The target is thioredoxin from Pseudomonadota.

Target sequence: MSPHCIDVSETNFMQEVIEASRRVPVLVDFWAPWCGPCRSLGPILEKLADEYQGRIRVVKINSDENQALAGQFGVRGIPNVKAVVDGQVVNEFTGALPEPAVREFIDSLLPSPAEPLRQEAMAAHARGETDATRKLLLQAIRLDPKHEQARLDLVDVLLDAGDFAEAQRLLDEVAEDAKDRGRIERLAARLALAQAASGGADEKTLRARIEADGADLAARLELANLLALRQDYGGALEHLLEIVRRDRAFGDDIGRKTLLQIFSLLGSDSDLVREYRGKLSSLINR

Starting minibinder sequence: MEEYTYKLVFKVRRDEFGQLEFGAFLENPAGEREKLITIKTDDPELVERLKEKYRKKYPDVEQ

This is the structural model for those sequences.
Amino acid sequence: MSPHCIDVSETNFMQEVIEASRRVPVLVDFWAPWCGPCRSLGPILEKLADEYQGRIRVVKINSDENQALAGQFGVRGIPNVKAVVDGQVVNEFTGALPEPAVREFIDSLLPSPAEPLRQEAMAAHARGETDATRKLLLQAIRLDPKHEQARLDLVDVLLDAGDFAEAQRLLDEVAEDAKDRGRIERLAARLALAQAASGGADEKTLRARIEADGADLAARLELANLLALRQDYGGALEHLLEIVRRDRAFGDDIGRKTLLQIFSLLGSDSDLVREYRGKLSSLINR
Amino acid sequence: MEEYTYKLVFKVRRDEFGQLEFGAFLENPAGEREKLITIKTDDPELVERLKEKYRKKYPDVEQ
Repeated sequence: MSPHCIDVSETNFMQEVIEASRRVPVLVDFWAPWCGPCRSLGPILEKLADEYQGRIRVVKINSDENQALAGQFGVRGIPNVKAVVDGQVVNEFTGALPEPAVREFIDSLLPSPAEPLRQEAMAAHARGETDATRKLLLQAIRLDPKHEQARLDLVDVLLDAGDFAEAQRLLDEVAEDAKDRGRIERLAARLALAQAASGGADEKTLRARIEADGADLAARLELANLLALRQDYGGALEHLLEIVRRDRAFGDDIGRKTLLQIFSLLGSDSDLVREYRGKLSSLINR
Repeated sequence: MEEYTYKLVFKVRRDEFGQLEFGAFLENPAGEREKLITIKTDDPELVERLKEKYRKKYPDVEQ
């Protein structure tokens, strides 16, 4: 048995779990000898306890021999694994997760060495210190290339600076394995809208074209993109909805696609999103 | 007290705007899910590529 994986009962629980959890995360495995899935998970936990070299601790509690303790923690199905940090259960799972998922469970408990650098970068960003922000985020990414939020923060900073080519490159790199899909979608939408508005005609010219021909959907799309860049999302949404109303197929459904990008950017709690979702749904689902 | 294992589960539907909503999960017999990914896309081939990605990542997990 791994030196980082021990048997625990009521007699040593406080010392080996609660007190130990103040130094490293403790994974508490509630198991039983009759449990087939427990025999699959146990070896995975022991292997990972060794692999993580003391950055986590695994304890095994035989539920048959410690029924009061299992009851106290509300264990109803086994195997049950609770993550204890600073004396508190901060996460858990029930059932024999496969090894890749157990790794992700463990990794979520461990501080990234890049996190202090990321926090410092975001503080510098709040102060408007653009060069310091980019430098610190690049340092964070070099120290932990898999730190998702640091990479996404850099995309934000690049977008703020108008460096769309580099923002696109970094976003493409992170998107393959990213877990924060909502943030990915919002950053992608912001980038796509900024690129679509680039180099277009001025607003006055576009409005004159639409005045002369209400069916000039190319001008209407350009105007919508310009308004979105200026954060006049209400104006943008109305013109995009008109494109969908007049010719949904225009630009390979660009009206619908652009509306959905703005919805992603603003989020489902926006009054504008709530209003225009209903209008779009009515047009599409007749 | 019950024994729990996980299955690899894929959910696909179209939303009200015609986009594919895809989710990949590890699901135990109690219906509890560990989310692997959720996405919205107009590209059905992306959905099939993601399914294959997760089948390869969890080759020993029943579907």

All structures and changes in binding described here are computed predictions, not measurements.

Trial 1 makes the edit p.Glu2Thr in a binder loop, where Glu2 forms backbone hydrogen bonds with target Arg76 and Ile78. The modelled interface is about as good as before. Thr2 has no steady target contact, which suggests that these bonds are dispensable. The starting design remains the current lead.

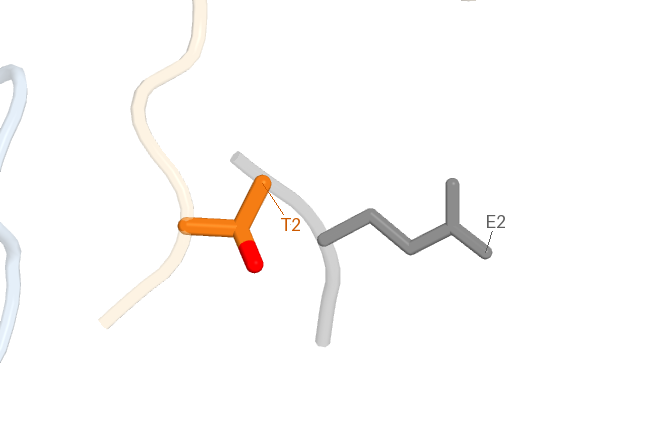
The p.Glu2Thr site, with the old side chain gray and the new one orange; target residues, blue in close-ups, are too distant to be drawn here. Each close-up shows one of several predicted models, with close polar atoms joined by dashes; only those that persist from model to model count as bonds in the text.

Trial 2 combines p.Glu3Leu, p.Tyr6Leu and p.Phe17Tyr, all in binder loops. Glu3 rests against target Trp34, Cys35 and Pro37, while Tyr6 lies along target Thr94 to Leu97 and hydrogen-bonds to the Thr94 backbone. Phe17 nestles among target Leu260, Arg277, Leu280 and Ser281, with a backbone hydrogen bond to Arg256. Together the edits are expected to hurt. The variant cannot be placed reliably on the target, so contacts offer no explanation and no single edit can be blamed.

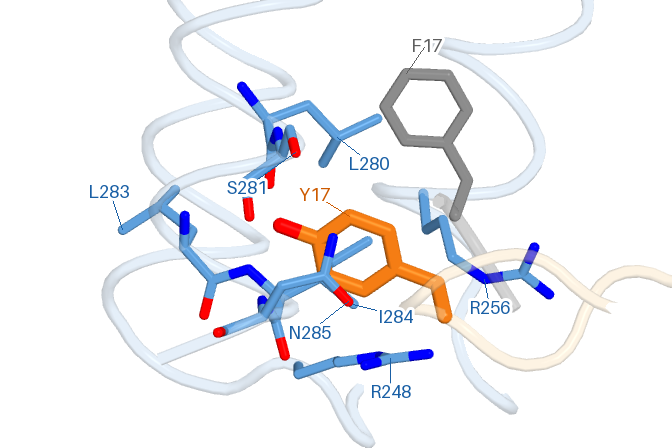
The p.Phe17Tyr edit overlaid on the earlier pose, near target Arg256, Leu280, Ser281 and Ile284.

Trial 3 introduces p.Ile37Glu in the binder's third strand, where Ile37 leans on target Arg181. Predicted binding is essentially unchanged. Glu37 keeps that contact and adds a salt bridge to Arg181, but the bridge from binder Lys53 to target Asp177 disappears, so gain and loss may cancel.

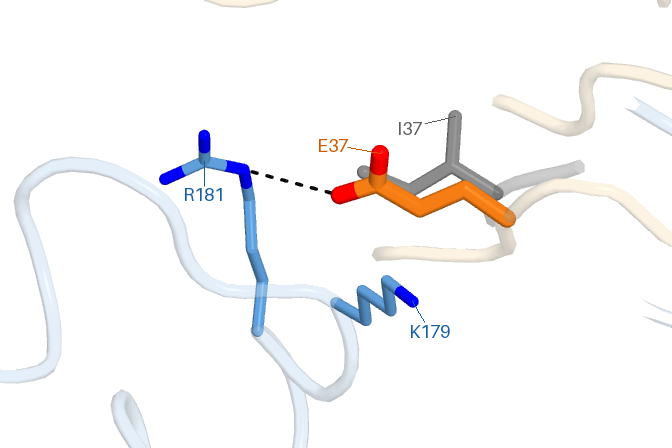
The p.Ile37Glu edit beside target Lys179 and Arg181.

In trial 4, p.Asp42Met replaces a binder loop residue that forms a salt bridge with target Arg256. The variant is expected to be a weaker binder. Its pose is too uncertain to read, though losing the charge pair is a plausible cause.

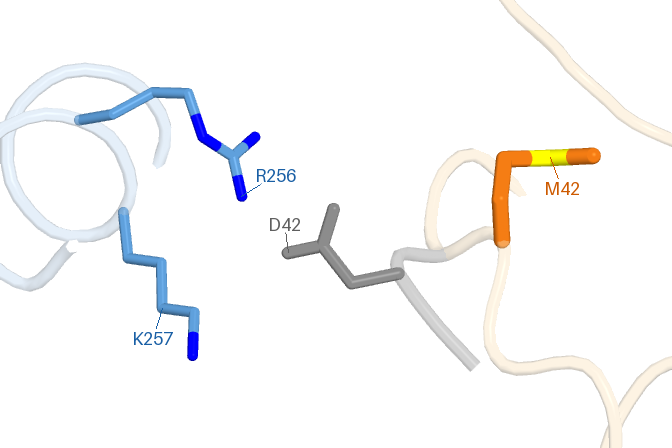
The p.Asp42Met edit overlaid on the earlier pose, with target Arg256 and Lys257.

Trial 5 makes p.Phe17Gln, replacing the ring that sits among target Leu260, Arg277, Leu280 and Ser281. The modelled interface deteriorates. No dependable pose emerges, but a polar, flexible amide is probably a poor substitute for a phenyl ring against these leucines.

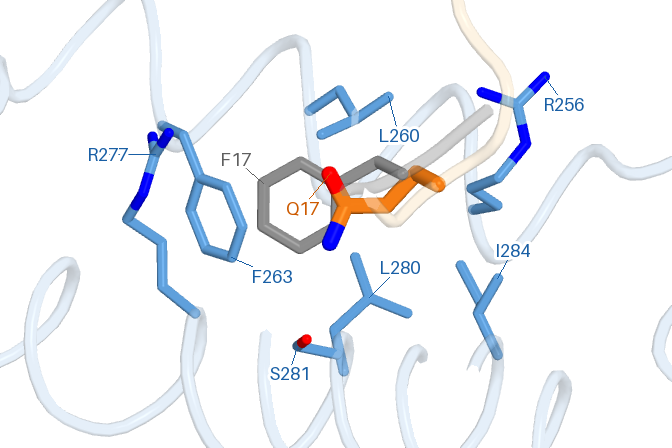
The p.Phe17Gln edit overlaid on the earlier pose, among target Leu260, Phe263, Arg277 and Leu280.

Trial 6 tests p.Tyr4Glu. In the binder's N-terminal loop, Tyr4 touches target Gly77 and Thr94 and pairs its backbone with those of Ile78 and Ala96. The edit is expected to make little difference. Glu4 retains the pairing and lies against target Thr94 and Gly95, although hydrogen bonds from binder Glu2 to target Arg76 and from binder Asn28 to target Thr94 are lost. The main chain seems to matter more here than the ring.

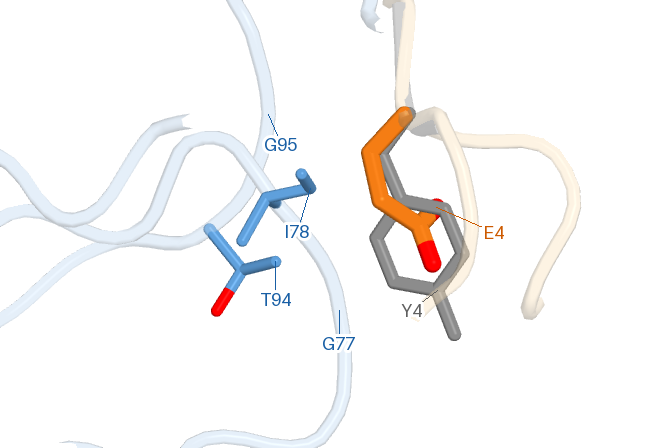
The p.Tyr4Glu edit with target Gly77, Ile78, Thr94 and Gly95.

Trial 7, p.Glu32Asp, shortens a third-strand side chain that only grazes target Thr94. The modelled interface improves. Asp32 makes no lasting target contact, and binder Glu2 loses its backbone bond to target Arg76, so the contacts do not explain the gain. This variant becomes the current lead.

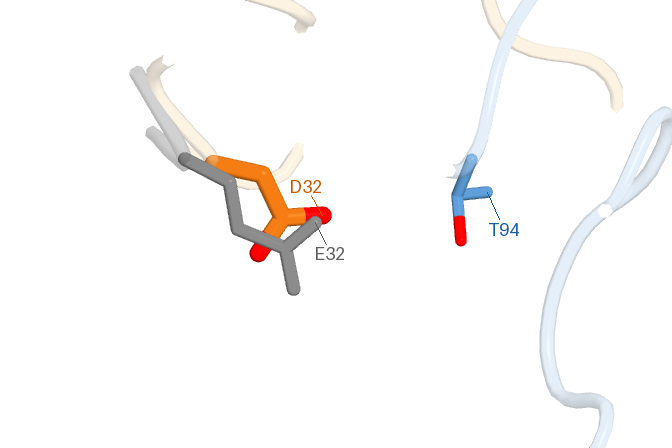
The p.Glu32Asp edit near target Thr94.

Trial 8 joins p.Glu3Arg with the helix edits p.Leu46Ala and p.Lys53Arg. Binder Glu3 contacts target Trp34, Cys35 and Pro37, Leu46 touches target Glu176, and Lys53 forms a salt bridge with target Asp177. Predicted binding stays level with the current lead. Arg53 bridges to both target Glu176 and Asp177, but Arg3 and Ala46 have no steady partners, and the binder's backbone bonds to target Ile78 are lost. The added charge pairing may offset those losses. None of these edits is kept.

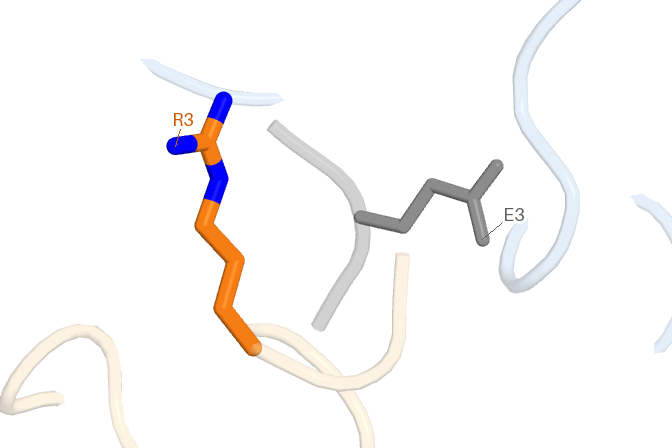
The p.Glu3Arg site, with the old binder overlaid on the new pose and no target residue near enough to draw.

In trial 9, p.Tyr58Ser changes a binder loop residue that lies against target Pro98 and Pro100. This is expected to hurt. Ser58 only brushes Pro98, and some packing is lost elsewhere, including binder Tyr6 against target Ala96. Aromatic rings stack well on proline, and serine is probably too small to cover this surface.

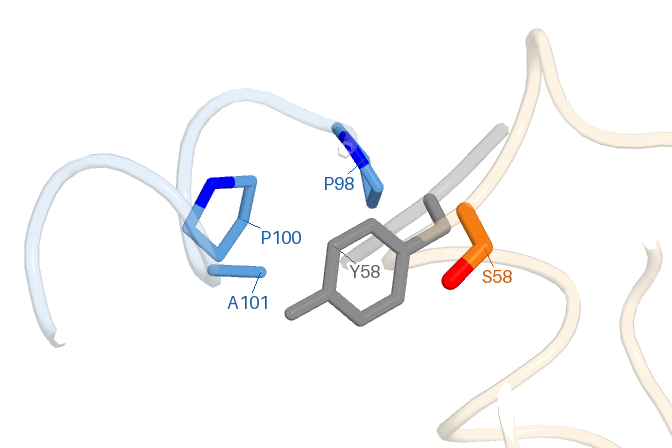
The p.Tyr58Ser edit with target Pro98, Pro100 and Ala101.

Trial 10 makes p.Val61Leu, at another binder loop residue touching target Pro98. The result is expected to be a stronger binder. Leu61 contacts the same proline, and binder Glu2 regains its backbone bond to target Arg76. The longer side chain may fit the proline more snugly. The current lead now carries p.Glu32Asp and p.Val61Leu.

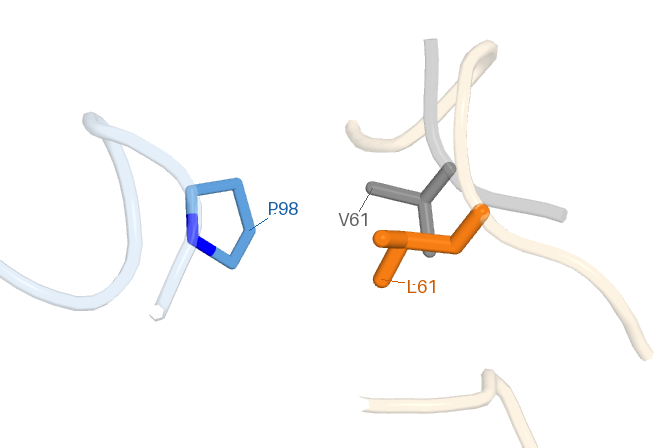
The p.Val61Leu edit beside target Pro98.

Trial 11 tests p.Met1Glu at the binder's N-terminus, where Met1 tucks among target Trp34, Ser63, Val75, Gly77 and Ile78. The modelled interface deteriorates. Glu1 merely skims target Gly36 and Pro37, and binder Glu2 loses its backbone pairing with target Arg76 and Ile78. A carboxylate likely suits this mostly nonpolar site poorly, leaving the terminus unanchored.

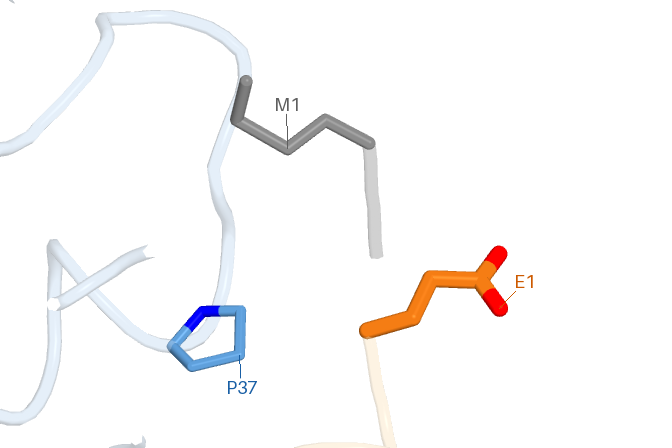
The p.Met1Glu edit near target Pro37, with the old binder overlaid on the new pose.

Trial 12 combines p.Glu2Asp, p.Glu16Asn and p.Phe17Tyr. Through their backbones, binder Glu2 bonds to target Arg76 and Ile78, and binder Glu16 to target Asn285. Phe17 occupies the target patch around Leu260 and Leu280. A far weaker binder is expected. Asn16 keeps its bond and Asp2 keeps only the one to Ile78. Tyr17 still contacts target Arg256, Arg277 and Ser281 but no longer packs against the leucines. Its hydroxyl may be unwelcome there, although the trial does not isolate it.

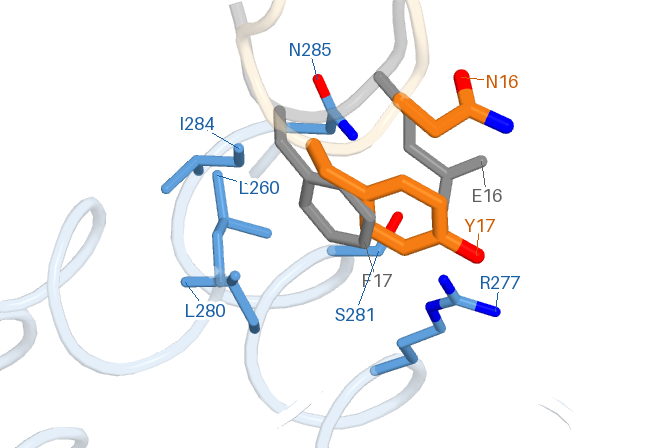
The p.Phe17Tyr and p.Glu16Asn edits with target Leu260, Arg277, Leu280, Ser281 and Asn285.

Trial 13 brings p.Glu34Phe, p.Ile37Val and p.Ile39Phe to the binder's third strand. Glu34 has only glancing contact with target Glu92, Phe93 and Leu97, Ile37 now touches target Asp177, and Ile39 touches target Arg181. The combination is expected to help. Phe34 settles against target Leu97, Ala101, Glu104 and Phe105, while Val37 and Phe39 keep their predecessors' partners. Binder Tyr54 also gains a hydrogen bond to target Asp177. Covering a largely hydrophobic patch with Phe34 is a plausible reason, but the credit belongs to the set. All three edits join the current lead.

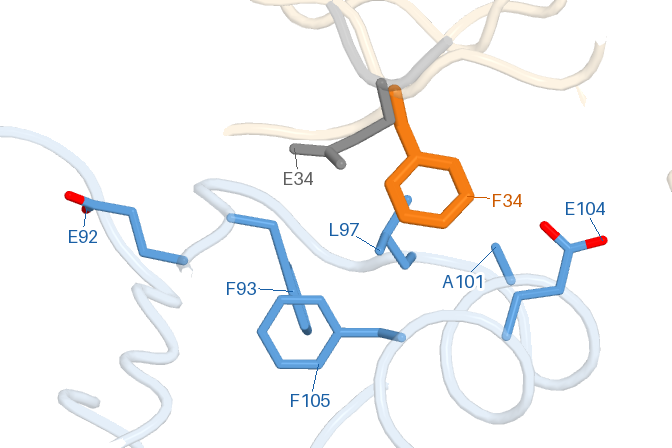
The p.Glu34Phe edit among target Glu92, Phe93, Leu97, Ala101, Glu104 and Phe105.

Trial 14, p.Phe39Tyr, adds a hydroxyl to the ring resting on target Arg181. The modelled interface holds about steady. Tyr39 hydrogen-bonds to target Arg181 and the Glu176 backbone, while binder Tyr54 loses its bond to target Asp177. This looks like an even exchange of polar contacts, and the current lead keeps Phe39.

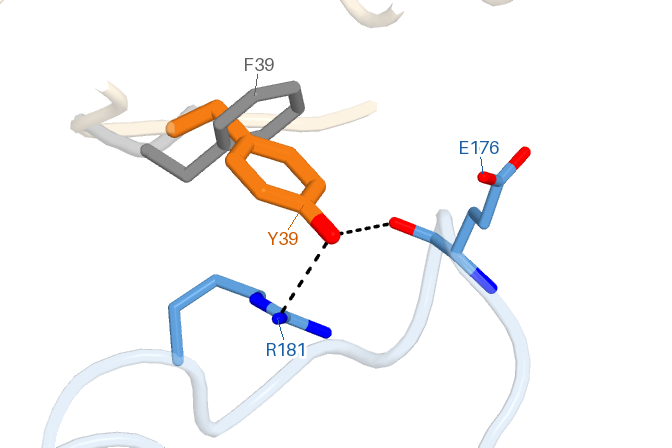
The p.Phe39Tyr edit with target Glu176 and Arg181.

Trial 15 combines p.Phe17Asp, p.Phe34Ile and p.Phe39Lys. These binder rings lie, respectively, on the target's Leu260 and Leu280 patch, its Leu97 and Phe105 patch, and its Arg181. The modelled interface deteriorates sharply. Asp17 gains a salt bridge to target Arg277 but leaves Leu280 and Ser281, Ile34 retains only target Leu97, and Lys39 scarcely reaches target Ala175 and Arg181. The new charge pair apparently cannot repay the combined loss of aromatic packing, and Arg181 may also repel the lysine.

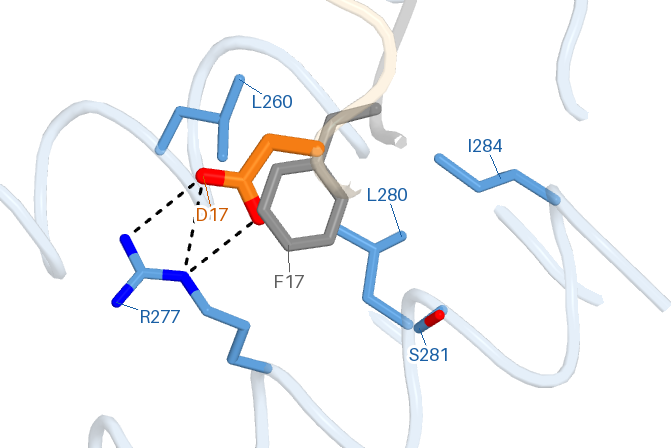
The p.Phe17Asp edit with target Leu260, Arg277, Leu280, Ser281 and Ile284.

Trial 16 makes p.Gln19Asp, p.Leu36Gln and p.Arg49Leu. On the binder's strands, Gln19 lies against target Leu260 and Leu36 lightly touches target Asp177 and Lys179. On its helix, Arg49 forms a salt bridge with target Glu176. These edits are expected to hurt. Asp19 hardly reaches Leu260, Gln36 hydrogen-bonds to target Glu104 and, through its backbone, to Lys179, and Leu49 touches Glu176 without a charge to pair. The bridge from binder Asp42 to target Arg256 also goes. Lost salt bridges and packing probably outweigh the new hydrogen bonds.

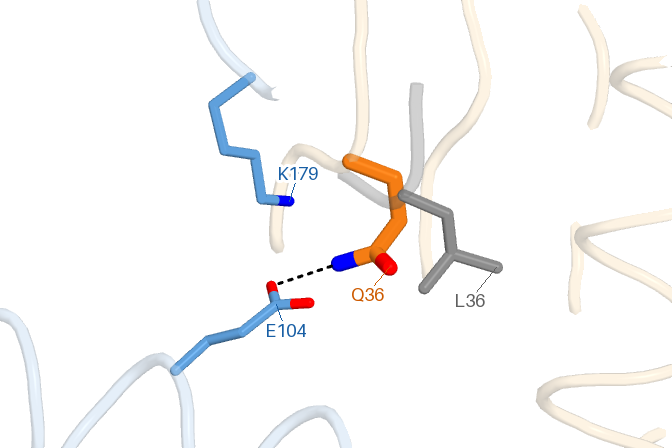
The p.Leu36Gln edit with target Glu104 and Lys179.

In trial 17, p.Tyr54Thr replaces the binder helix residue that hydrogen-bonds to target Asp177. The variant is expected to be a weaker binder. Thr54 has no stable target contact, and binder Val37 also loses touch with Asp177. Threonine has a hydroxyl too, but is likely too short to span the gap.

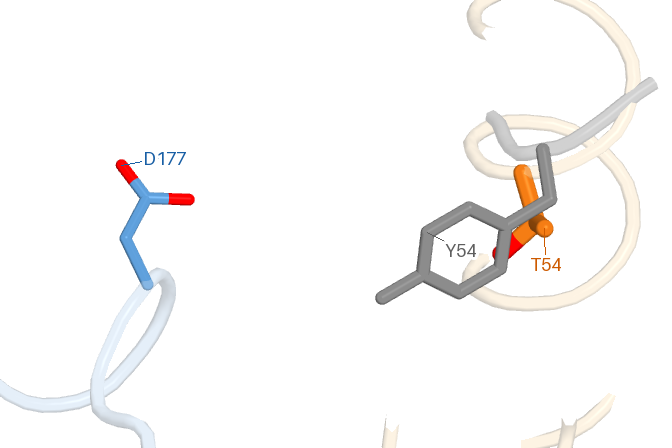
The p.Tyr54Thr edit near target Asp177.

The best design overall comes from trial 13 and carries p.Glu32Asp, p.Glu34Phe, p.Ile37Val, p.Ile39Phe and p.Val61Leu. It is expected to be a far stronger binder than the starting design, and its interface is predicted with confidence.

Final sequence: MEEYTYKLVFKVRRDEFGQLEFGAFLENPAGDRFKLVTFKTDDPELVERLKEKYRKKYPDLEQ

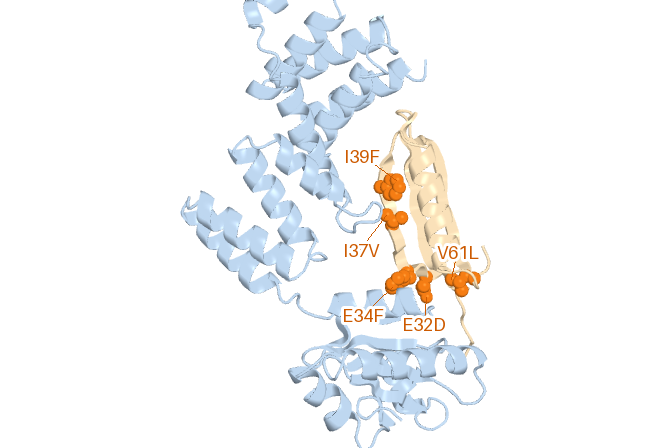
The whole final complex, with the target pale blue, the binder pale orange and the side chains that differ from the start as orange spheres.

Against this target, the predictions favor well-fitted nonpolar and aromatic side chains. They want binder Met1 beside target Val75 and Ile78, binder Phe17 against target Leu260 and Leu280, and binder Tyr58 and Leu61 over target Pro98. Binder Phe34 on the target's Leu97 and Phe105 patch and binder Phe39 on target Arg181 are also favored, though their benefit appears only in combined edits. Tyrosine serves about equally at position 39.

Among polar contacts, the predictions favor an acid at binder position 42 facing target Arg256 and a long hydrogen-bond donor such as binder Tyr54 for target Asp177. Basic helix residues facing target Glu176 and Asp177 may help as well. Binder positions 2 and 4 bond through the backbone and tolerate the single edits tried there.

The predictions argue against an acid at binder position 1, small side chains at 54 or 58, and removing the charge at 42. They also disfavor added polarity at 17, possibly even a tyrosine hydroxyl. Extra salt bridges or hydrogen bonds bring no predicted gain in the trials where they cost other contacts.